The target was the Wadjet anti-phage system protein JetD domain-containing protein from Micrococcaceae.

Target sequence: MSCGSEGRLIGKGGKTPASFPWIRDAPVLVYWGDMDCDGYEILDGYRADFGRDIESILMGPEAYEAYEVFGTELDQTGRVLQPGKPRPVETLRAEERMVYLRLLDPQHTGHRRVEQERIPLARALEKVELVRRRLDRCEIFGP

Starting minibinder sequence: QFKEFKIIDGDFRKVIAIPLKEGRYAFFAALDKKKSIVLPFEATESYGKKLLKKLAEVLLKKQ

Structure prediction before any mutation:
């Protein structure tokens, strides 16, 4: 299970996230990546590699609309971010796919990258706390 | 391929970081000692370390 793209994070020459049992077998995985084409492709790659659903936070249309103004048009070398080539991304949920396809649209006029560090950390902490509370509730219902 | 980083090591948190394009990394951080919640996130190295410190301050106080 390998692809040559860094966006899928797969390679037998180096370790993948799935090769770490504490990641692969974690009861809950919560992904927070950049809202750019690579971020969604990485999420898709994780779900494919792990063979399990993974929750994403702050990568849906609501987050894009709220934080797109803090996005960037240029990559790290100062070149205009291009839409890139679409990939299948078959594991994306509808809301994640909506943003991914917007960023790939050549007619899109908004920023094609909103780095996760541009989003207020308090919003991410709220989402992580909700996941923690959900996990605690599951432990209450255990034996 | 991927380079493994171990940025924080301890019973209550474990972290690896895998390099991505443009100086960014895919971090994987266990948020508790039992590794019940793992948070993959993407950041530069400097911001990722700041985020990990902030998460530890907020989340680990509840344990």
């Amino acid at each position: 299970m390998s692809c040559g793209s860094e966006g899928r994070l797969i390679g037998k020459g180096g370790k993948t996230p799935a090769s770490f049992p504490w990641i692969r077998d974690a009861p809950v995985l919560v992904y927070w990546g950049d809202m750019d084409c690579d971020g969604y492709e990485i999420l898709d790659g994780y779900r494919a590699d792990f063979g399990r659903d993974i929750e994403s936070i702050l990568m849906g249309p609501e987050a894009y609309e709220a934080y797109e103004v803090f996005g960037t048009e240029l990559d790290q070398t100062g070149r205009v971010l291009q839409p890139g080539k679409p990939r299948p991304v078959e594991t994306l949920r509808a809301e994640e796919r909506m943003v991914y396809l917007r960023l790939l649209d050549p007619q899109h006029t908004g920023h094609r990258r909103v780095e996760q560090e541009r989003i207020p950390l308090a919003r991410a902490l709220e989402k992580v706390e909700l996941v923690r509370r959900r996990l605690d509730r599951c432990e209450i219902f255990g034996p | 391929q991927f380079k493994e980083f171990k940025i924080i090591d301890g019973d209550f948190r474990k972290v690896i970081a895998i390099p991505l394009k443009e100086g960014r990394y895919a971090f994987f951080a266990a948020l508790d000692k039992k590794k019940s919640i793992v948070l993959p996130f993407e950041a530069t190295e400097s911001y990722g370390k700041k985020l990990l410190k902030k998460l530890a301050e907020v989340l680990l106080k509840k344990q």

Every structure and every shift in binding described here was predicted by computer, and none was measured.

The first round changed the binder from K to F at position 14, V to E at position 38 and L to Y at position 55. Predicted binding afterwards was greatly reduced, so the starting sequence remained the working design. Binder V38, on the third strand, had paired its backbone with target V28 and V30 and rested against target W22, A26 and L29. A charge plausibly suited that nonpolar patch poorly. However, the variant could not be placed reliably, and the other changes also replaced residues touching the target, at W22 and L125.

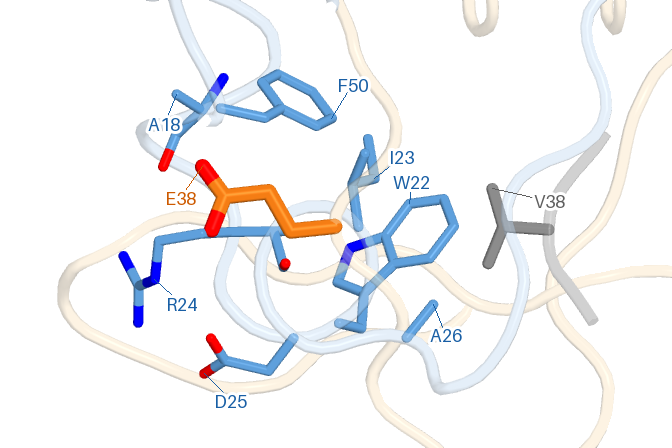
V to E at position 38, overlaid on the earlier pose, with the old side chain gray, the new one orange and target residues, including W22 and A26, blue. The close-ups each come from a single predicted structure, whose polar contacts are dashed; the text follows the consensus of the predictions, so the two can differ.

Round two tried Q to L at position 1, F to L at position 2 and E to Y at position 42. This was likely a setback and was dropped. Binder E42 had hydrogen bonded with target W32, D34 and Q116, whereas the tyrosine simply leaned on target I42. Binder L2 only grazed target K15, where F2 had sat firmly. Either loss could have mattered.

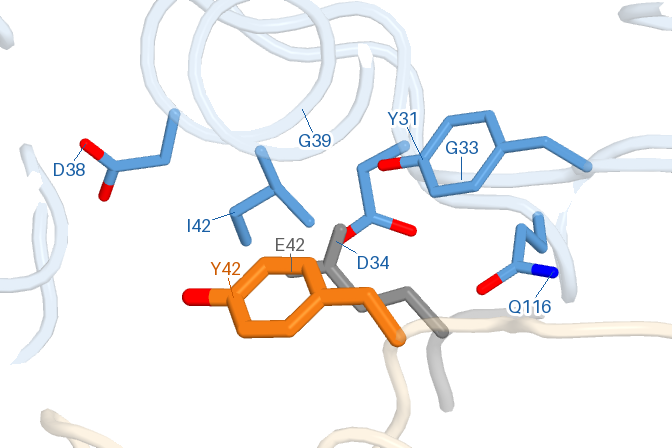
E to Y at position 42, with target D34, I42 and Q116.

Round three made L to M at position 20, I to Y at position 37 and T to A at position 44. With these in place, the binder was expected to bind far worse, and none was kept. Binder L20 had touched target L9, while binder I37 had lain against target R132 and L135. A tyrosine may have crowded that target helix, but no trustworthy pose was available to show it.

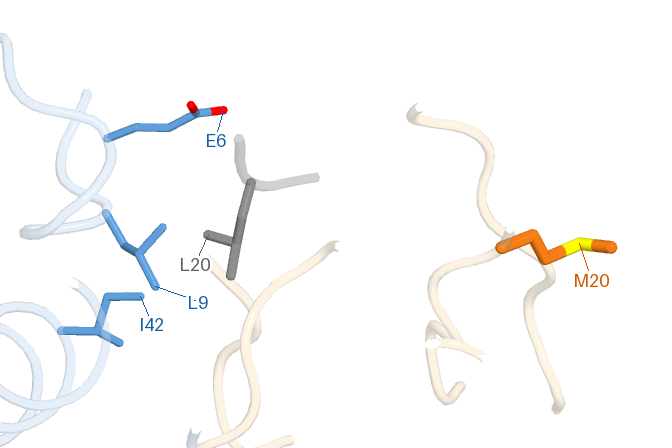
L to M at position 20, overlaid on the earlier pose, with target E6, L9 and I42.

Round four introduced I to L at position 16 and Y to F at position 47. Versus the working design, this variant was predicted to be the stronger binder, and it took over. Binder L16, on the first strand, met the same target F20, W22 and I23 as before, and F47, on the binder's helix, still met target E117. Nearby, binder E42 gained a hydrogen bond to target Y46, while binder E22 lost a salt bridge to target R113. Leucine's different branching may have fitted the greasy patch better, though the contacts did not settle the cause.

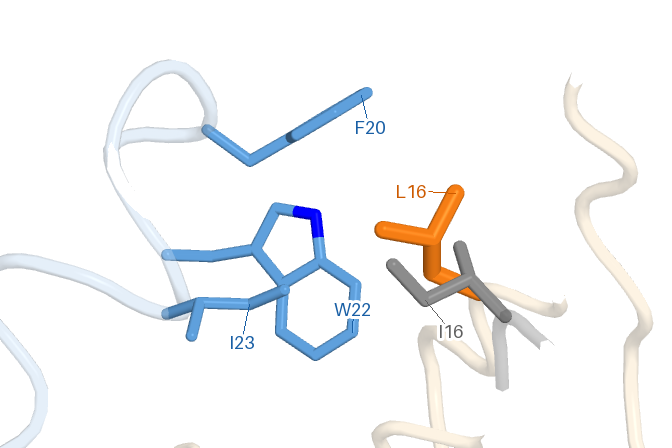
I to L at position 16, with target F20, W22 and I23.

Round five brought S to T at position 36 and P to I at position 40. The direction of predicted binding was upward, and both joined the working design. Binder T36 kept its backbone bond to target V28 and added a contact with target P27. Binder I40 stayed against target Y31 and Y46, and its backbone now bonded to target V30 as well as W32. Proline has no amide hydrogen to donate, so replacing it plausibly completed the pairing between the two proteins' strands, although the threonine may also have helped.

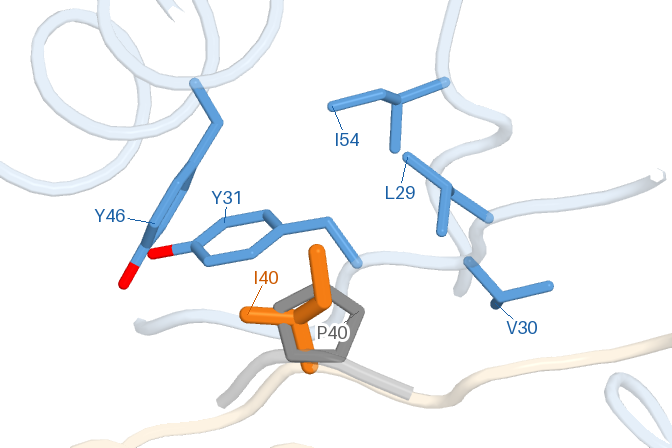
P to I at position 40, with target V30, Y31 and Y46.

Round six tested I to S at position 18, E to A at position 42 and A to I at position 43. Modelled binding afterwards was reduced, and the changes were discarded. The small, polar S18 largely gave up the binder's contact with target P17 at that position. Binder A42 made a backbone bond to target W32 but lacked the glutamate's hydrogen bonds to target Y31 and Y46. A new contact between binder I43 and target Q116 apparently did not compensate.

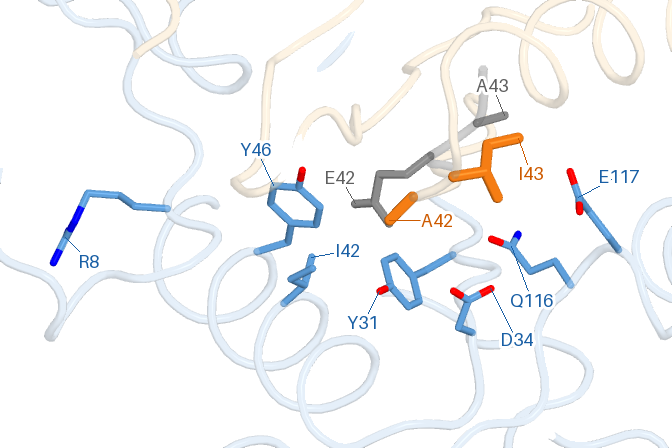
E to A at position 42 and A to I at position 43, with target Y31, Y46 and Q116.

Round seven paired K to S at position 14 with F to H at position 28. This was likely a wash, so the working design stood. Binder S14 still reached target W22. On the binder's second strand, F28 had nestled among target L9, P17, I23, Y46 and F50. Histidine let go of L9 and F50 but hydrogen bonded to Y46, perhaps an even trade.

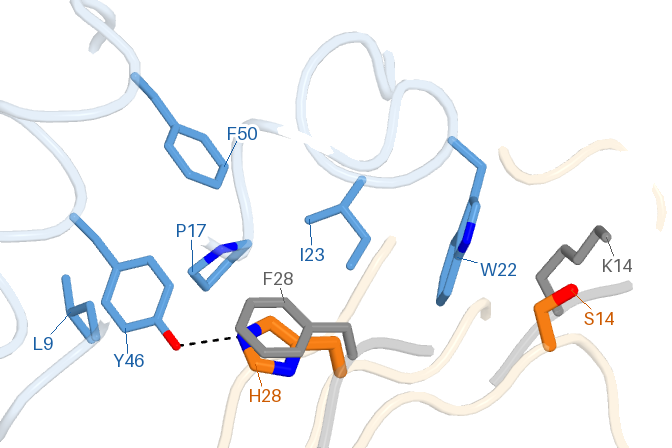
F to H at position 28 and K to S at position 14, with target P17, W22, I23 and Y46.

Round eight made V to K at position 15, A to L at position 29 and K to I at position 62. So altered, the binder was expected to bind about equally well, and nothing was carried forward. Binder positions 15 and 29 only brushed target W22 before and after, and position 62 lost just a glancing contact with target E129. These sites seemed too peripheral to matter much.

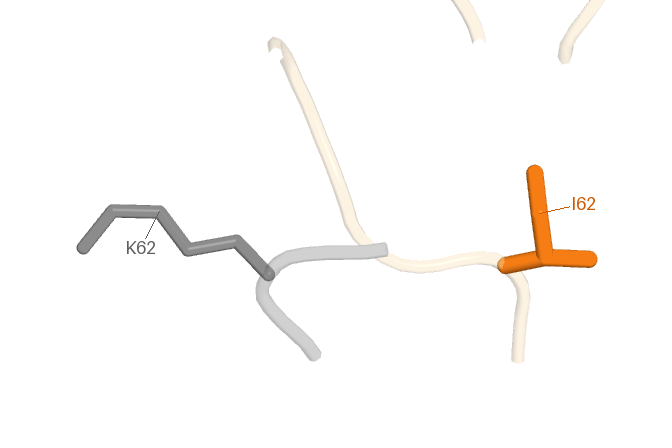
K to I at position 62, with the old binder overlaid on the new pose and no target residue near enough to draw.

Round nine tried A to D at position 26, E to K at position 57 and L to F at position 59. Versus the working design, the variant was computed to be about as good a binder and was not adopted. At binder position 26, a contact with target L9 gave way to a salt bridge with target R8 and a hydrogen bond to Y46. The larger F59 reached target V128 and R132, while binder K57 made no lasting contact. Binder E42 lost its bonds to target Y31 and Y46, and the new contacts brought no evident net benefit.

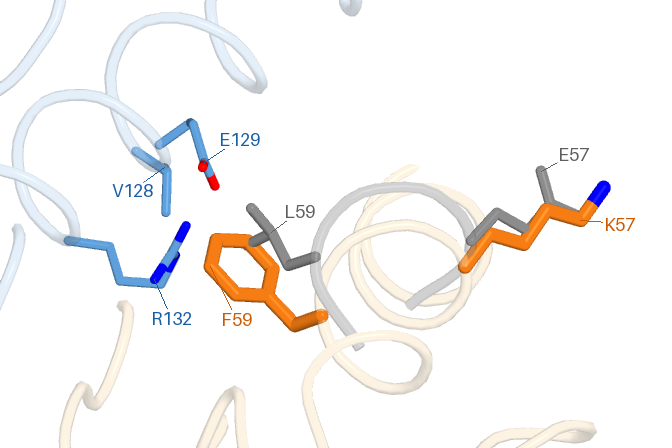
L to F at position 59 and E to K at position 57, with target V128, E129 and R132.

Round ten combined L to V at position 31 with E to V at position 42. Predicted binding moved in neither direction, and the working design stayed. The shorter binder V31 drew back from target V128. Binder V42 exchanged hydrogen bonds to target Y31 and Y46 for a nonpolar contact with target I42. This suggested that the glutamate was dispensable, and that its removal alone might not explain rounds two and six.

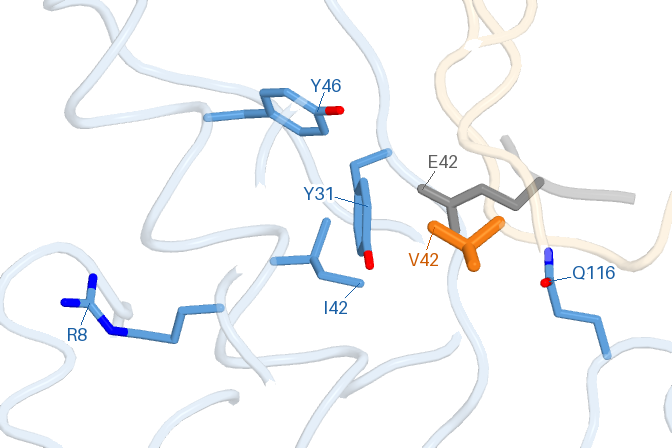
E to V at position 42, with target Y31, I42 and Y46.

Round eleven introduced V to T at position 15, A to G at position 29 and F to N at position 47. Computed binding afterwards was essentially unchanged, and the set was left behind. Binder positions 15 and 29 remained at the fringe of target W22. Binder F47 had covered target E117 and L121, whereas asparagine only skimmed E117. The ring therefore seemed inessential, though new contacts from binder L55 and L59 to target L121 and V128 may have masked its loss.

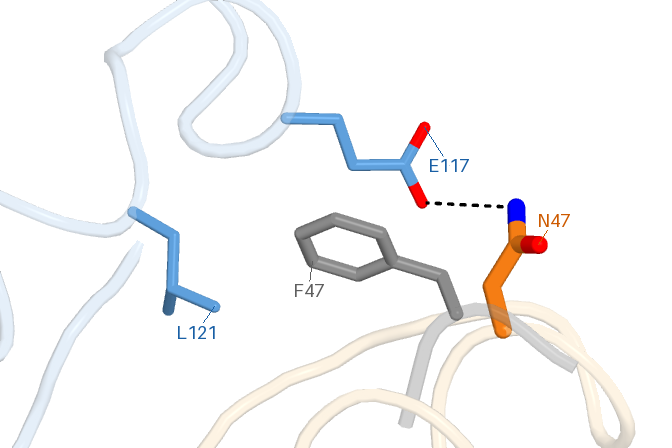
F to N at position 47, with target E117 and L121.

Round twelve tested V to W at position 15 and I to W at position 40. The pair was a predicted setback and was rejected. Binder W15 hardly met the target. Binder W40 preserved the backbone bonds and reached target I54, but binder F28 lost contact with target Y46, and binder E42 with target Y31. The bulky ring may have pushed its neighbours aside.

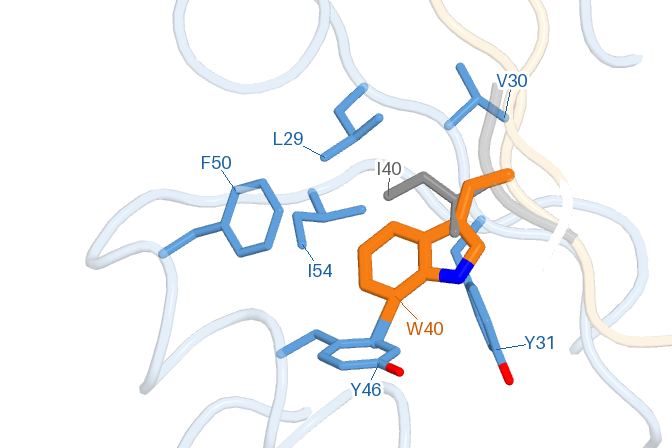
I to W at position 40, with target Y31, Y46 and I54.

Round thirteen made V to R at position 38 and K to W at position 54. With both made, the binder was expected to bind worse, so neither was retained. Binder R38 kept the valine's contacts and added a hydrogen bond to the backbone of target W22, but binder A30 lost touch with that tryptophan. Binder W54 spread over target L121, A122 and L125. As in round one, a charged residue in the nonpolar site at position 38 was a reasonable suspect, though it was not tested alone.

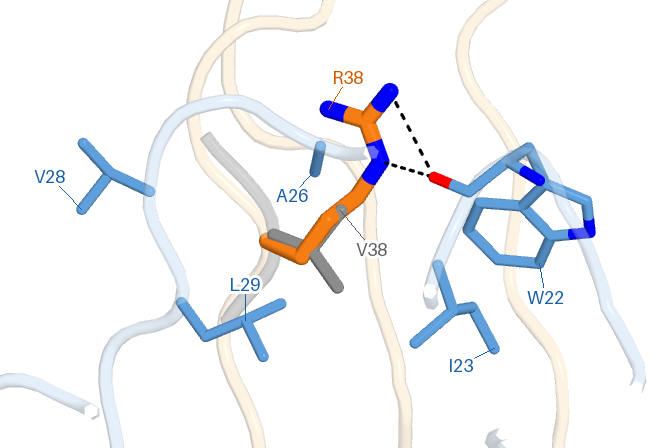
V to R at position 38, with target W22, A26 and L29.

Round fourteen paired F to Q at position 28 with L to F at position 39. Against the working design, this was modelled as an equally good binder and was set aside. Binder Q28 retained only target P17 and I23, while binder F39 extended from target V30 to W32, I57 and V128. A gain at one site may have balanced a loss at the other.

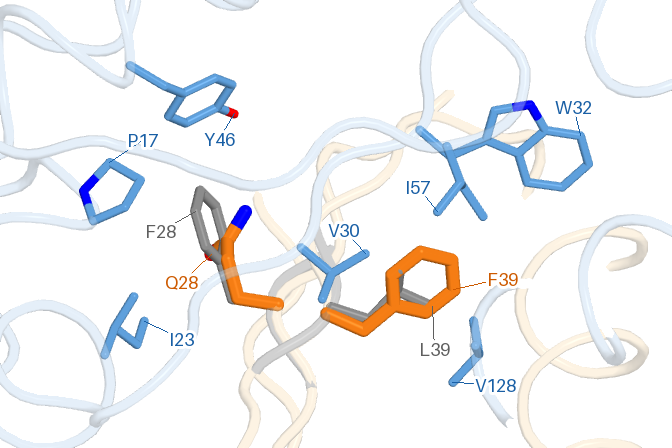
F to Q at position 28 and L to F at position 39, with target P17, I23, V30 and W32.

Round fifteen brought K to A at position 35, V to I at position 58 and L to F at position 59. Predicted binding went up, and all three entered the working design. Binder A35 still touched target W22, now without a long, charged side chain. On the binder's helix, I58 settled onto target L125, and F59 onto target V128 and R132, where the old residues had made only faint contact. Fuller packing between the helices may have helped, but F59 had also appeared in the neutral ninth round and could not take the credit alone.

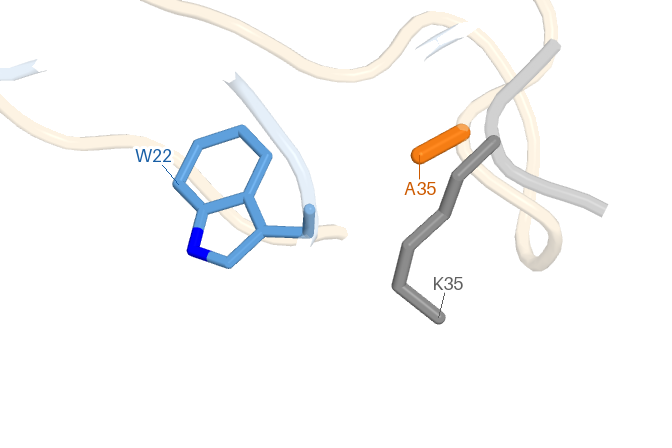
K to A at position 35, with target W22.

Round sixteen tried E to D at position 4 and F to Y at position 28. Predicted binding afterwards was about the same, and neither was kept. Binder position 4 had no stable contact either way. Like histidine earlier, binder Y28 hydrogen bonded to target Y46 while giving up target L9 and F50, again apparently a fair exchange.

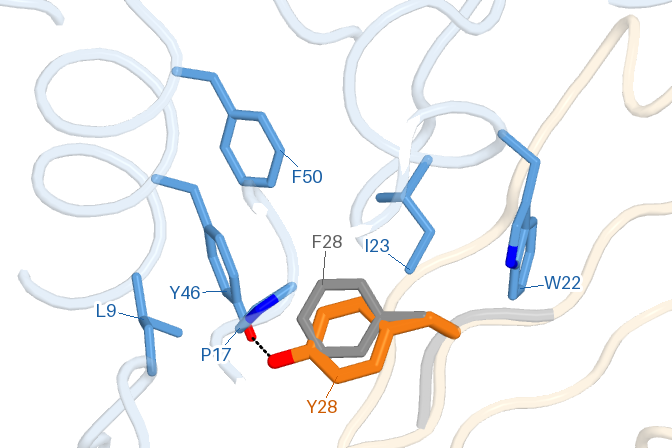
F to Y at position 28, with target L9, P17, I23, Y46 and F50.

The best design overall carried the changes from rounds four, five and fifteen, and was predicted to bind far better than the start, in a confidently modelled pose.

Final sequence: QFKEFKIIDGDFRKVLAIPLKEGRYAFFAALDKKATIVLIFEATESFGKKLLKKLAEIFLKKQ

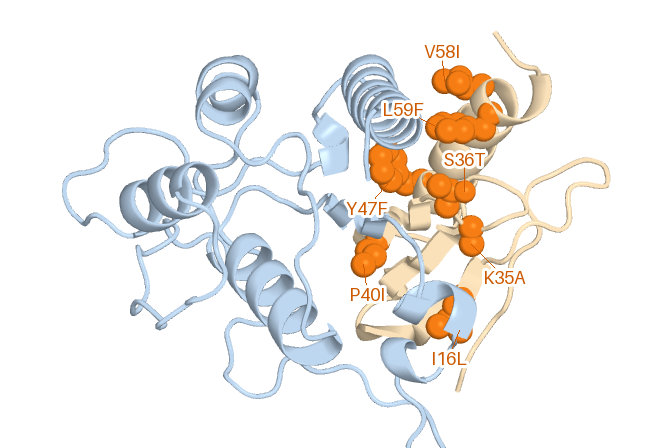
The whole final complex, with the target pale blue, the binder pale orange and side chains that differ from the start as orange spheres.

The predictions favored a binder whose positions 36 to 40 paired backbone to backbone with target V28, V30 and W32. Along that stretch they favored moderately sized, branched side chains: T36, I37, V38 and I40. They also favored nonpolar binder residues such as L16 and I18 over target P17, F20, W22 and I23, and a small A35 together with a helix presenting I58 and F59 to target L125, V128 and R132. Binder positions 28, 42 and 47 touched the target but tolerated quite different side chains. The things to avoid appeared to be a charge at position 38, a bulky ring at 37 or 40, proline at 40 and a small polar residue at 18, each inferred from changes made in combination.